Scientist: The target is a stretch of human spectrin beta chain, non-erythrocytic 5 (SPTBN5): TPTMEGSLEFKQHLLPGGRQPSSSSWDSCRGNLQGSSLSLFLDERMAAEKVASIALLDLTGARCERLRGRHGRKHTFSLRLTSGAEILFAAPSEEQAESWWRALGSTAA

The starting binder is a nanobody: EVQVVESGGGLVQPGGSLRLSCAASGFTFSNYDYAMGWYRQAPGNQHERVAIITSGGSTNYPDSVKGRFTISRDNAKNTGYLQMNSLKSEDTAVYYCATRVDYTFAGIWDYWGQGTQVTVSS

Folding the sequences together gives this model.
């Protein structure tokens, strides 16, 4: 299973069930794809109190789509999870966004 | 009010086993799945991730416990578990359970327990 790794920004666009979050903003992380799991190594924002800085997403059945210049970022793609949740991601470059899109698309199969 | 309560800590000899429980209550969501995690802190150390599990069953462990610790969930009871085998003195710590409801990620937590002490001593 391919490994993909790199800096990302992410934004919760839709919650499970397709519901709108009350607020949403872009956050920085480092993504690491292994198998059907995407790990996000979160920065000091998540280190408050007692937390380690990892968030985990299960990609089984997920759909990944390239986006163009939406939500204030240029090099974007989205993940739509089977729960109805949707996460937007932004990569530092178009080349990296393309690489993530290809890697995530093959993982969802 | 959502609450999480850890239990199952105690004193154990090196090589022994313990099973920790994390009971979550106060949820009004019907059949929505949620994620759970276990973290630990030893005196003089920073908090360390021990295990996380998504609603879909994907797990993540640091190398220090991989192969020895197993996280699991009983969805019907809103209870998570941490099976700890082949315990070492380095595993001595206060263990904390965390959970989040209504979010996709496992690892971004809203609710934390007060902790349960695990002591591994010969």
């Amino acid at each position: 299973t391919p490994t993909m790794e790199g800096s990302l920004e992410f934004k919760q666009h839709l919650l499970p069930g397709g519901r709108q979050p009350s607020s949403s903003s872009w956050d920085s992380c480092r993504g690491n794809l292994q198998g059907s799991s995407l790990s996000l190594f979160l920065d000091e924002r998540m280190a408050a109190e007692k937390v380690a800085s990892i968030a985990l997403l299960d990609l089984t059945g997920a759909r990944c789509e390239r986006l163009r210049g939406r939500h204030g970022r240029k090099h974007t793609f989205s993940l739509r999870l089977t729960s109805g949740a949707e996460i937007l991601f932004a990569a530092p470059s178009e080349e990296q966004a393309e690489s993530w899109w290809r890697a995530l698309g093959s993982t969802a199969a | 009010e959502v609450q999480v309560v850890e239990s199952g800590g105690g004193l154990v000899q090196p090589g022994g086993s313990l099973r920790l429980s994390c009971a979550a209550s106060g949820f009004t969501f019907s059949n929505y799945d949620y994620a759970m995690g276990w973290y630990r802190q030893a005196p003089g150390n920073q908090h360390e991730r021990v295990a996380i599990i998504t609603s879909g069953g994907s797990t993540n462990y640091p190398d220090s416990v991989k192969g020895r610790f197993t996280i699991s969930r009983d969805n019907a009871k809103n209870t998570g578990y941490l099976q700890m085998n082949s315990l070492k003195s380095e595993d001595t710590a206060v263990y904390y359970c965390a959970t989040r409801v209504d979010y996709t990620f496992a690892g971004i937590w809203d609710y934390w327990g007060q902790g349960t002490q695990v002591t591994v001593s010969s």

Numbering is sequential along each chain, with no antibody scheme. What is the site like?

Colleague: The target's strands offer hydrophobic F10, I54 and L56 alongside polar Q12, D27 and D58. Its loops add P16, S22 to S25, L42, D43, A52 and S83, and a helix supplies M46. All structures and outcomes here come from a model's predictions, not from measurements.

Scientist: What do V101P and A106S do in the binder's CDR3 loop?

Colleague: The starting design has no reliable placement on the target, so neither original residue has assignable contacts. The mutant ranks just as poorly and remains unplaced. The start stays the working design.

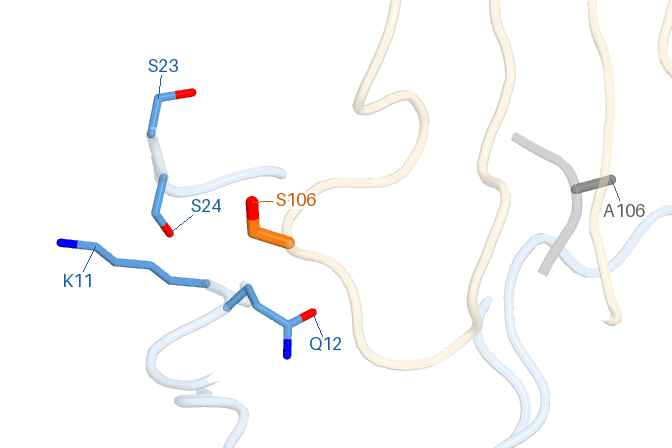
A106S near target K11, Q12, S23 and S24, with the old binder overlaid on the new pose, the old side chain gray, the new one orange and target residues blue. Throughout, dashed lines are the polar contacts of just the one model drawn; only those that persist from model to model count as bonds in the text.

Scientist: And A106S with I108M, also in CDR3?

Colleague: Again there are no trustworthy contacts to begin with. Computed binding is no better, and the placement stays uncertain.

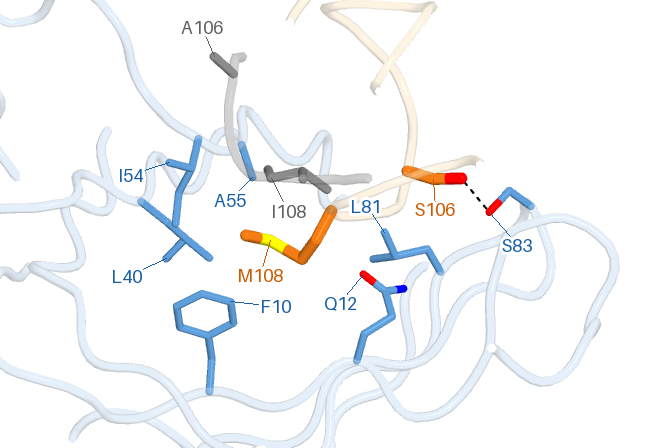
I108M and A106S near target F10, Q12, I54 and S83, with the old binder overlaid on the new pose.

Scientist: What about A106H alone?

Colleague: It replaces the same unplaced alanine. The modelled interaction gets far stronger, making this the working design. H106 forms a backbone hydrogen bond to target S83 and rests against it. The larger side chain may fit this loop in a way alanine cannot.

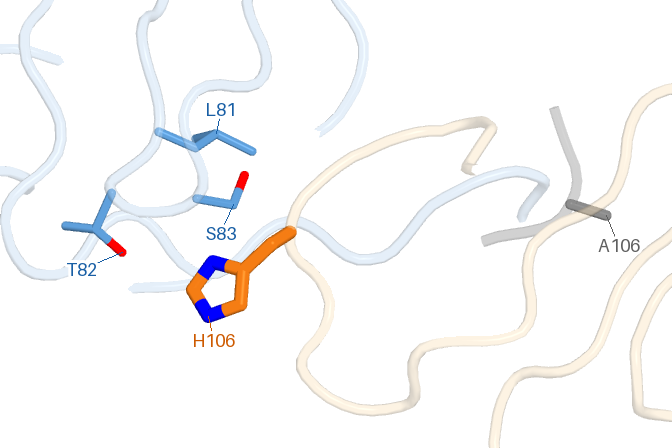
A106H near target L81, T82 and S83, with the old binder overlaid on the new pose.

Scientist: How does N60Y in CDR2 fare with H106S?

Colleague: N60 touches target L42, and H106 lies against S83. The pair ranks worse. Y60 reaches L42, M46 and A52, while S106 keeps only the backbone bond. Binder F105 gains contact with target D58, but binder I52 and W109 leave target I54. Losing the histidine ring may matter, though the substitutions cannot be separated.

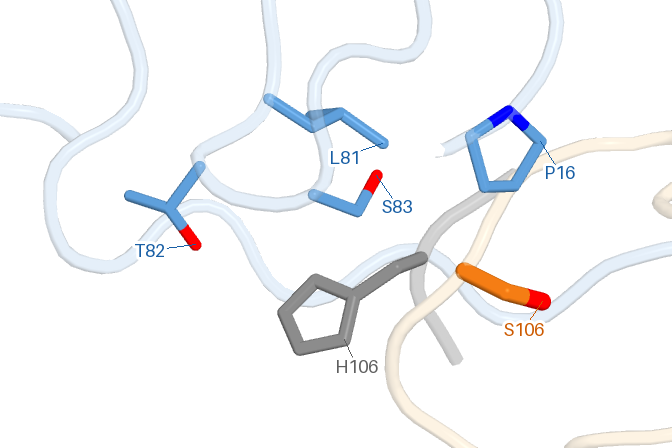
H106S beside target P16, L81, T82 and S83.

Scientist: Suppose H106S comes with V101Y instead?

Colleague: V101 has no consistent target partner, while H106 has S83. Computed binding goes down sharply, and no dependable pose remains. Since the previous serine mutant keeps its pose, a bulky tyrosine at 101 may be disturbing CDR3.

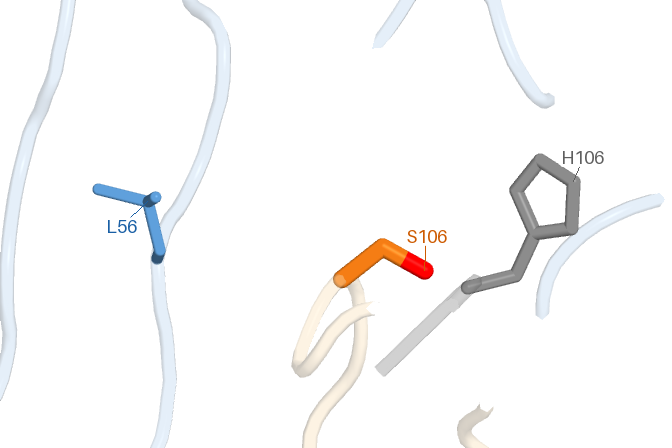
H106S near target L56, with the old binder overlaid on the new pose.

Scientist: What happens with D33G in CDR1 and G107A in CDR3?

Colleague: D33 makes no lasting contact, and G107 only grazes target Q12, A55, L57, L81 and A85. This mutant outperforms the working design in silico and replaces it. G33 also lacks a partner, but A107 meets target P16, and binder I108 takes over from W109 against target I54. The added methyl may fill a gap or steady the loop, although removing the aspartate could also contribute.

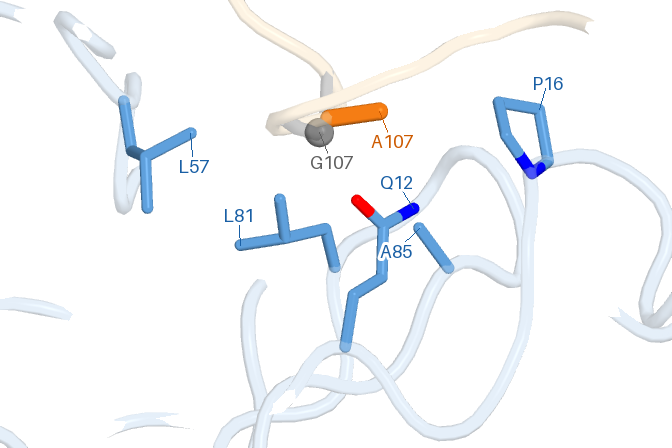
G107A among target Q12, P16, L57, L81 and A85.

Scientist: And G33D, H106S and A107S together?

Colleague: Beforehand, G33 has no partner, H106 touches target S83 and A107 touches P16. The modelled interaction gets weaker. D33 finds no partner, S106 retains just the backbone bond, and S107 still meets P16. Binder I52 replaces R49 against target L42, and binder I108 loses its backbone bond to target Q12. CDR3 may be seated less well, but no single substitution can be blamed.

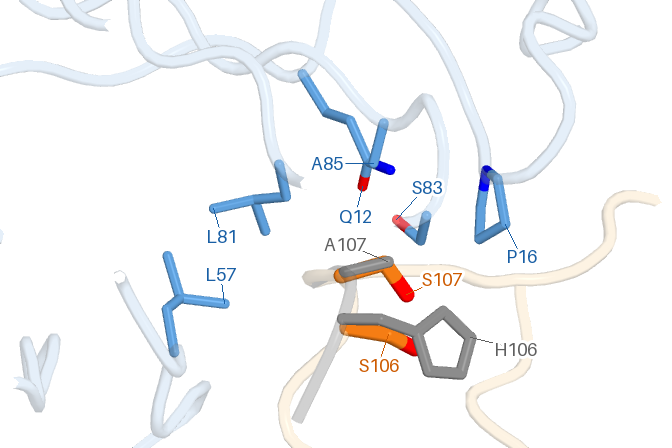
A107S and H106S near target Q12, P16 and S83.

Scientist: What of G33D, H106E and A107G?

Colleague: Those start from the same contacts with S83 and P16. The combination is predicted to be severely damaging, leaving no credible pose. This mutant differs from the earlier A106H design only at 106, so glutamate is a poor replacement for histidine. Its negative charge may be unwelcome in a region that includes target D58.

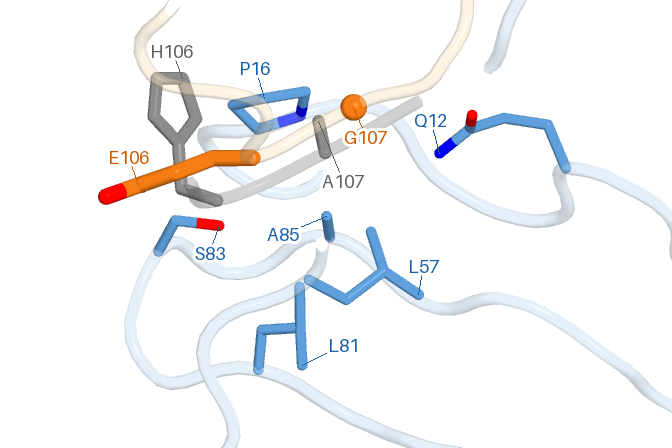
H106E and A107G near target Q12, P16 and S83.

Scientist: How about Y32S in CDR1, with I52F and S58Y in CDR2?

Colleague: Y32 has no regular contact, I52 leans on target I54, and S58 just brushes A52. Computed binding goes up slightly, and all three substitutions enter the working design. S32 remains without a partner. F52 spans target L42 and I54, while Y58 covers M46 and A52 and hydrogen-bonds to D43. Aromatic rings plausibly suit this largely hydrophobic patch, though none of the substitutions is isolated. Elsewhere, binder W109 regains target I54, binder H47 trades a backbone bond to target S25 for packing against S24 and S25, and binder Y111 leaves target R19.

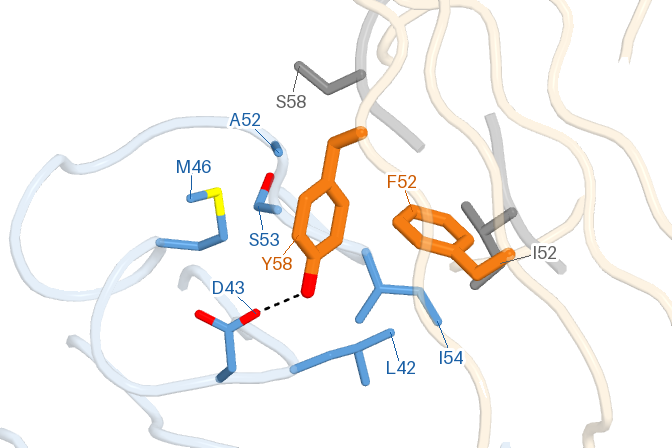
S58Y and I52F beside target L42, D43, M46, A52 and I54.

Scientist: What do N31T in CDR1 and H106R change?

Colleague: N31 has no stable contact, while H106 now touches both target P16 and S83. The ranking hardly moves, so the working design stays. T31 gains no partner, and R106 keeps the packing and backbone bond at S83. Binder H47 exchanges packing on target S23 for a bond to the S24 backbone. Arginine's long side chain can probably stand in for the ring.

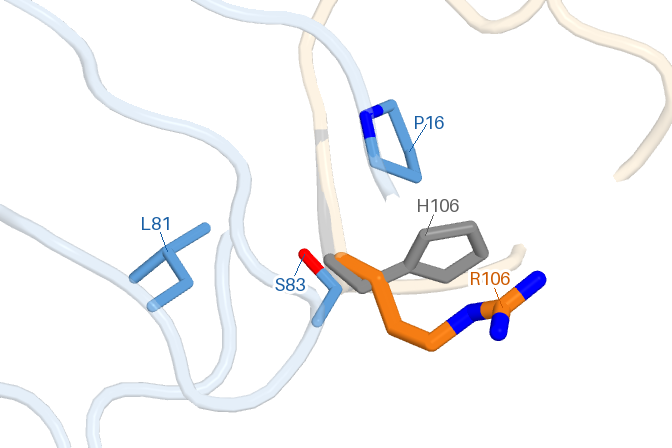
H106R beside target P16, L81 and S83.

Scientist: And H106R with its neighbor F105Y?

Colleague: F105 lies against target L56 and D58, pairing backbone to backbone with D58, and H106 touches P16 and S83. The pair is predicted to be tolerated, without a gain to carry forward. Y105 keeps those contacts and adds L57. R106 packs only against P16 but retains the S83 bond, and binder R49 leaves target L42. Preserving the ring at 105 and both backbone bonds probably explains the similar result.

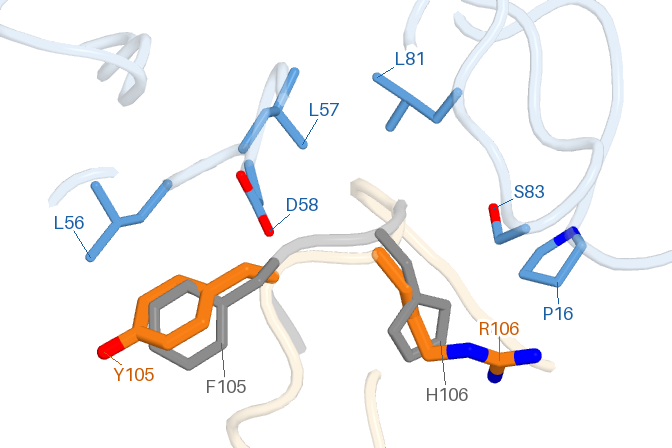
F105Y and H106R near target P16, L56, L57, D58 and S83.

Scientist: What does Y58N do by itself?

Colleague: Y58 bonds to target D43 and covers M46 and A52. Computed binding is about level, and the working design keeps tyrosine. N58 touches only A52. Binder T104 gains a bond to the target L56 backbone, while binder H106 and I108 lose packing against S83 and A55, respectively. Tyrosine's extra contacts appear dispensable, or are compensated.

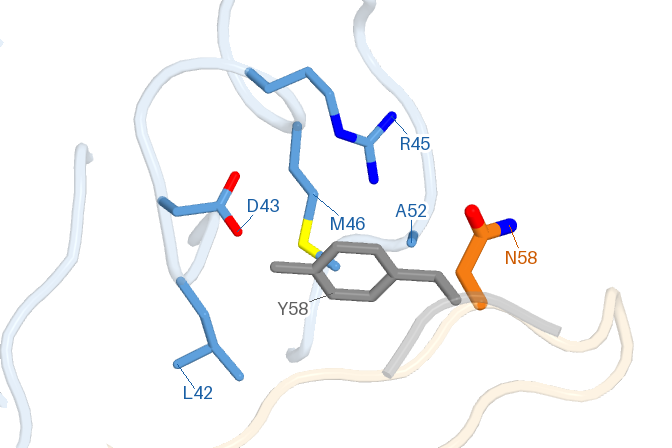
Y58N near target L42, D43, M46 and A52.

Scientist: How do Y34M in CDR1 and T54V in CDR2 fare?

Colleague: Y34 has no persistent target contact, and T54 touches target A52. The mutant underperforms in silico. M34 has no partner either, and V54 still meets A52. Binder Y58 shifts from target D43 and M46 to R45 and V51, and binder I108 leaves A55. Similar losses cost little with Y58N, so the contacts do not explain this result.

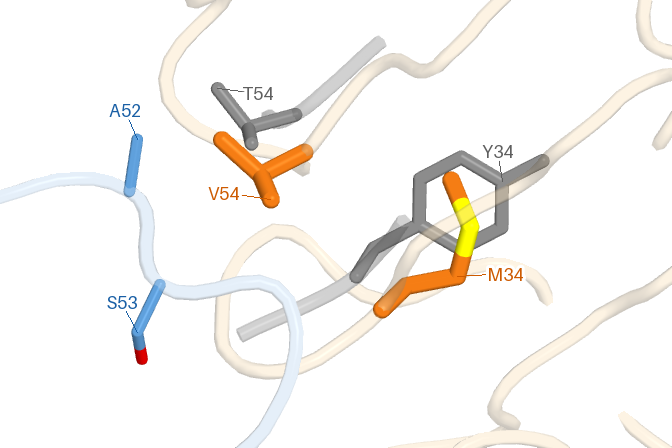
T54V and Y34M with target A52 and S53.

Scientist: And H106R alone?

Colleague: H106 sits against target P16 and S83, with its backbone bond to S83. The modelled interaction is essentially unchanged, so histidine stays. R106 reproduces all those contacts, although binder I108 loses target A55. Either large polar side chain seems to fit.

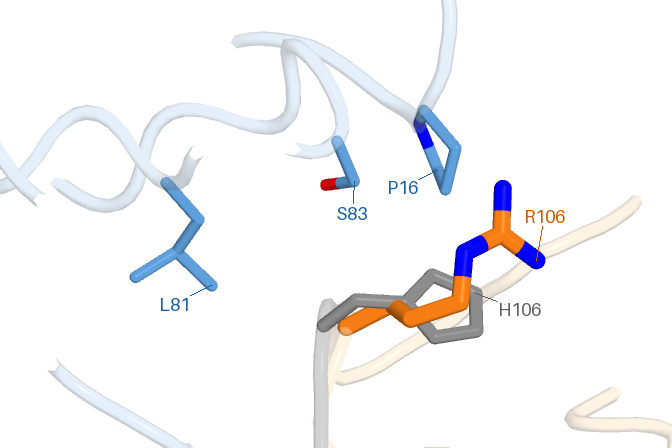
H106R with target P16, L81 and S83.

Scientist: Which design ranks best overall?

Colleague: The one carrying Y32S, D33G, I52F, S58Y, A106H and G107A, which ranks far better than the start and has a confidently predicted interface: EVQVVESGGGLVQPGGSLRLSCAASGFTFSNSGYAMGWYRQAPGNQHERVAFITSGGYTNYPDSVKGRFTISRDNAKNTGYLQMNSLKSEDTAVYYCATRVDYTFHAIWDYWGQGTQVTVSS

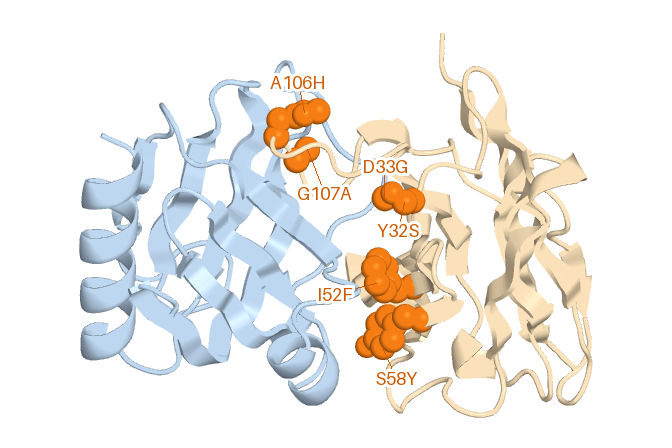
The whole final complex, with the target pale blue, the binder pale orange and side chains that differ from the start as orange spheres.

Scientist: So what does this target want from a binder?

Colleague: The predictions favor a CDR3 that combines backbone hydrogen bonds to target Q12, D58 and S83 with hydrophobic packing. Binder position 106 is the clearest lever, favoring histidine or arginine. Phenylalanine or tyrosine suits 105, and alanine at 107 may help by meeting target P16. Binder I108 nestles against target F10, A55 and I87, and W109 against I54.

In CDR2, hydrophobic F52 covers target L42 and I54, while 58 accepts tyrosine or asparagine. The framework also contributes in the model, though no substitution tests it. Binder Y39, H47, Y96, W112 and G113 line the target's serine-rich loop, and binder R49 forms a salt bridge with target D27.

The predictions argue against alanine or glutamate at 106. Serine there is suspect, as are N60Y, V101Y, A107S and the Y34M and T54V pair, but each of those appears only alongside other substitutions.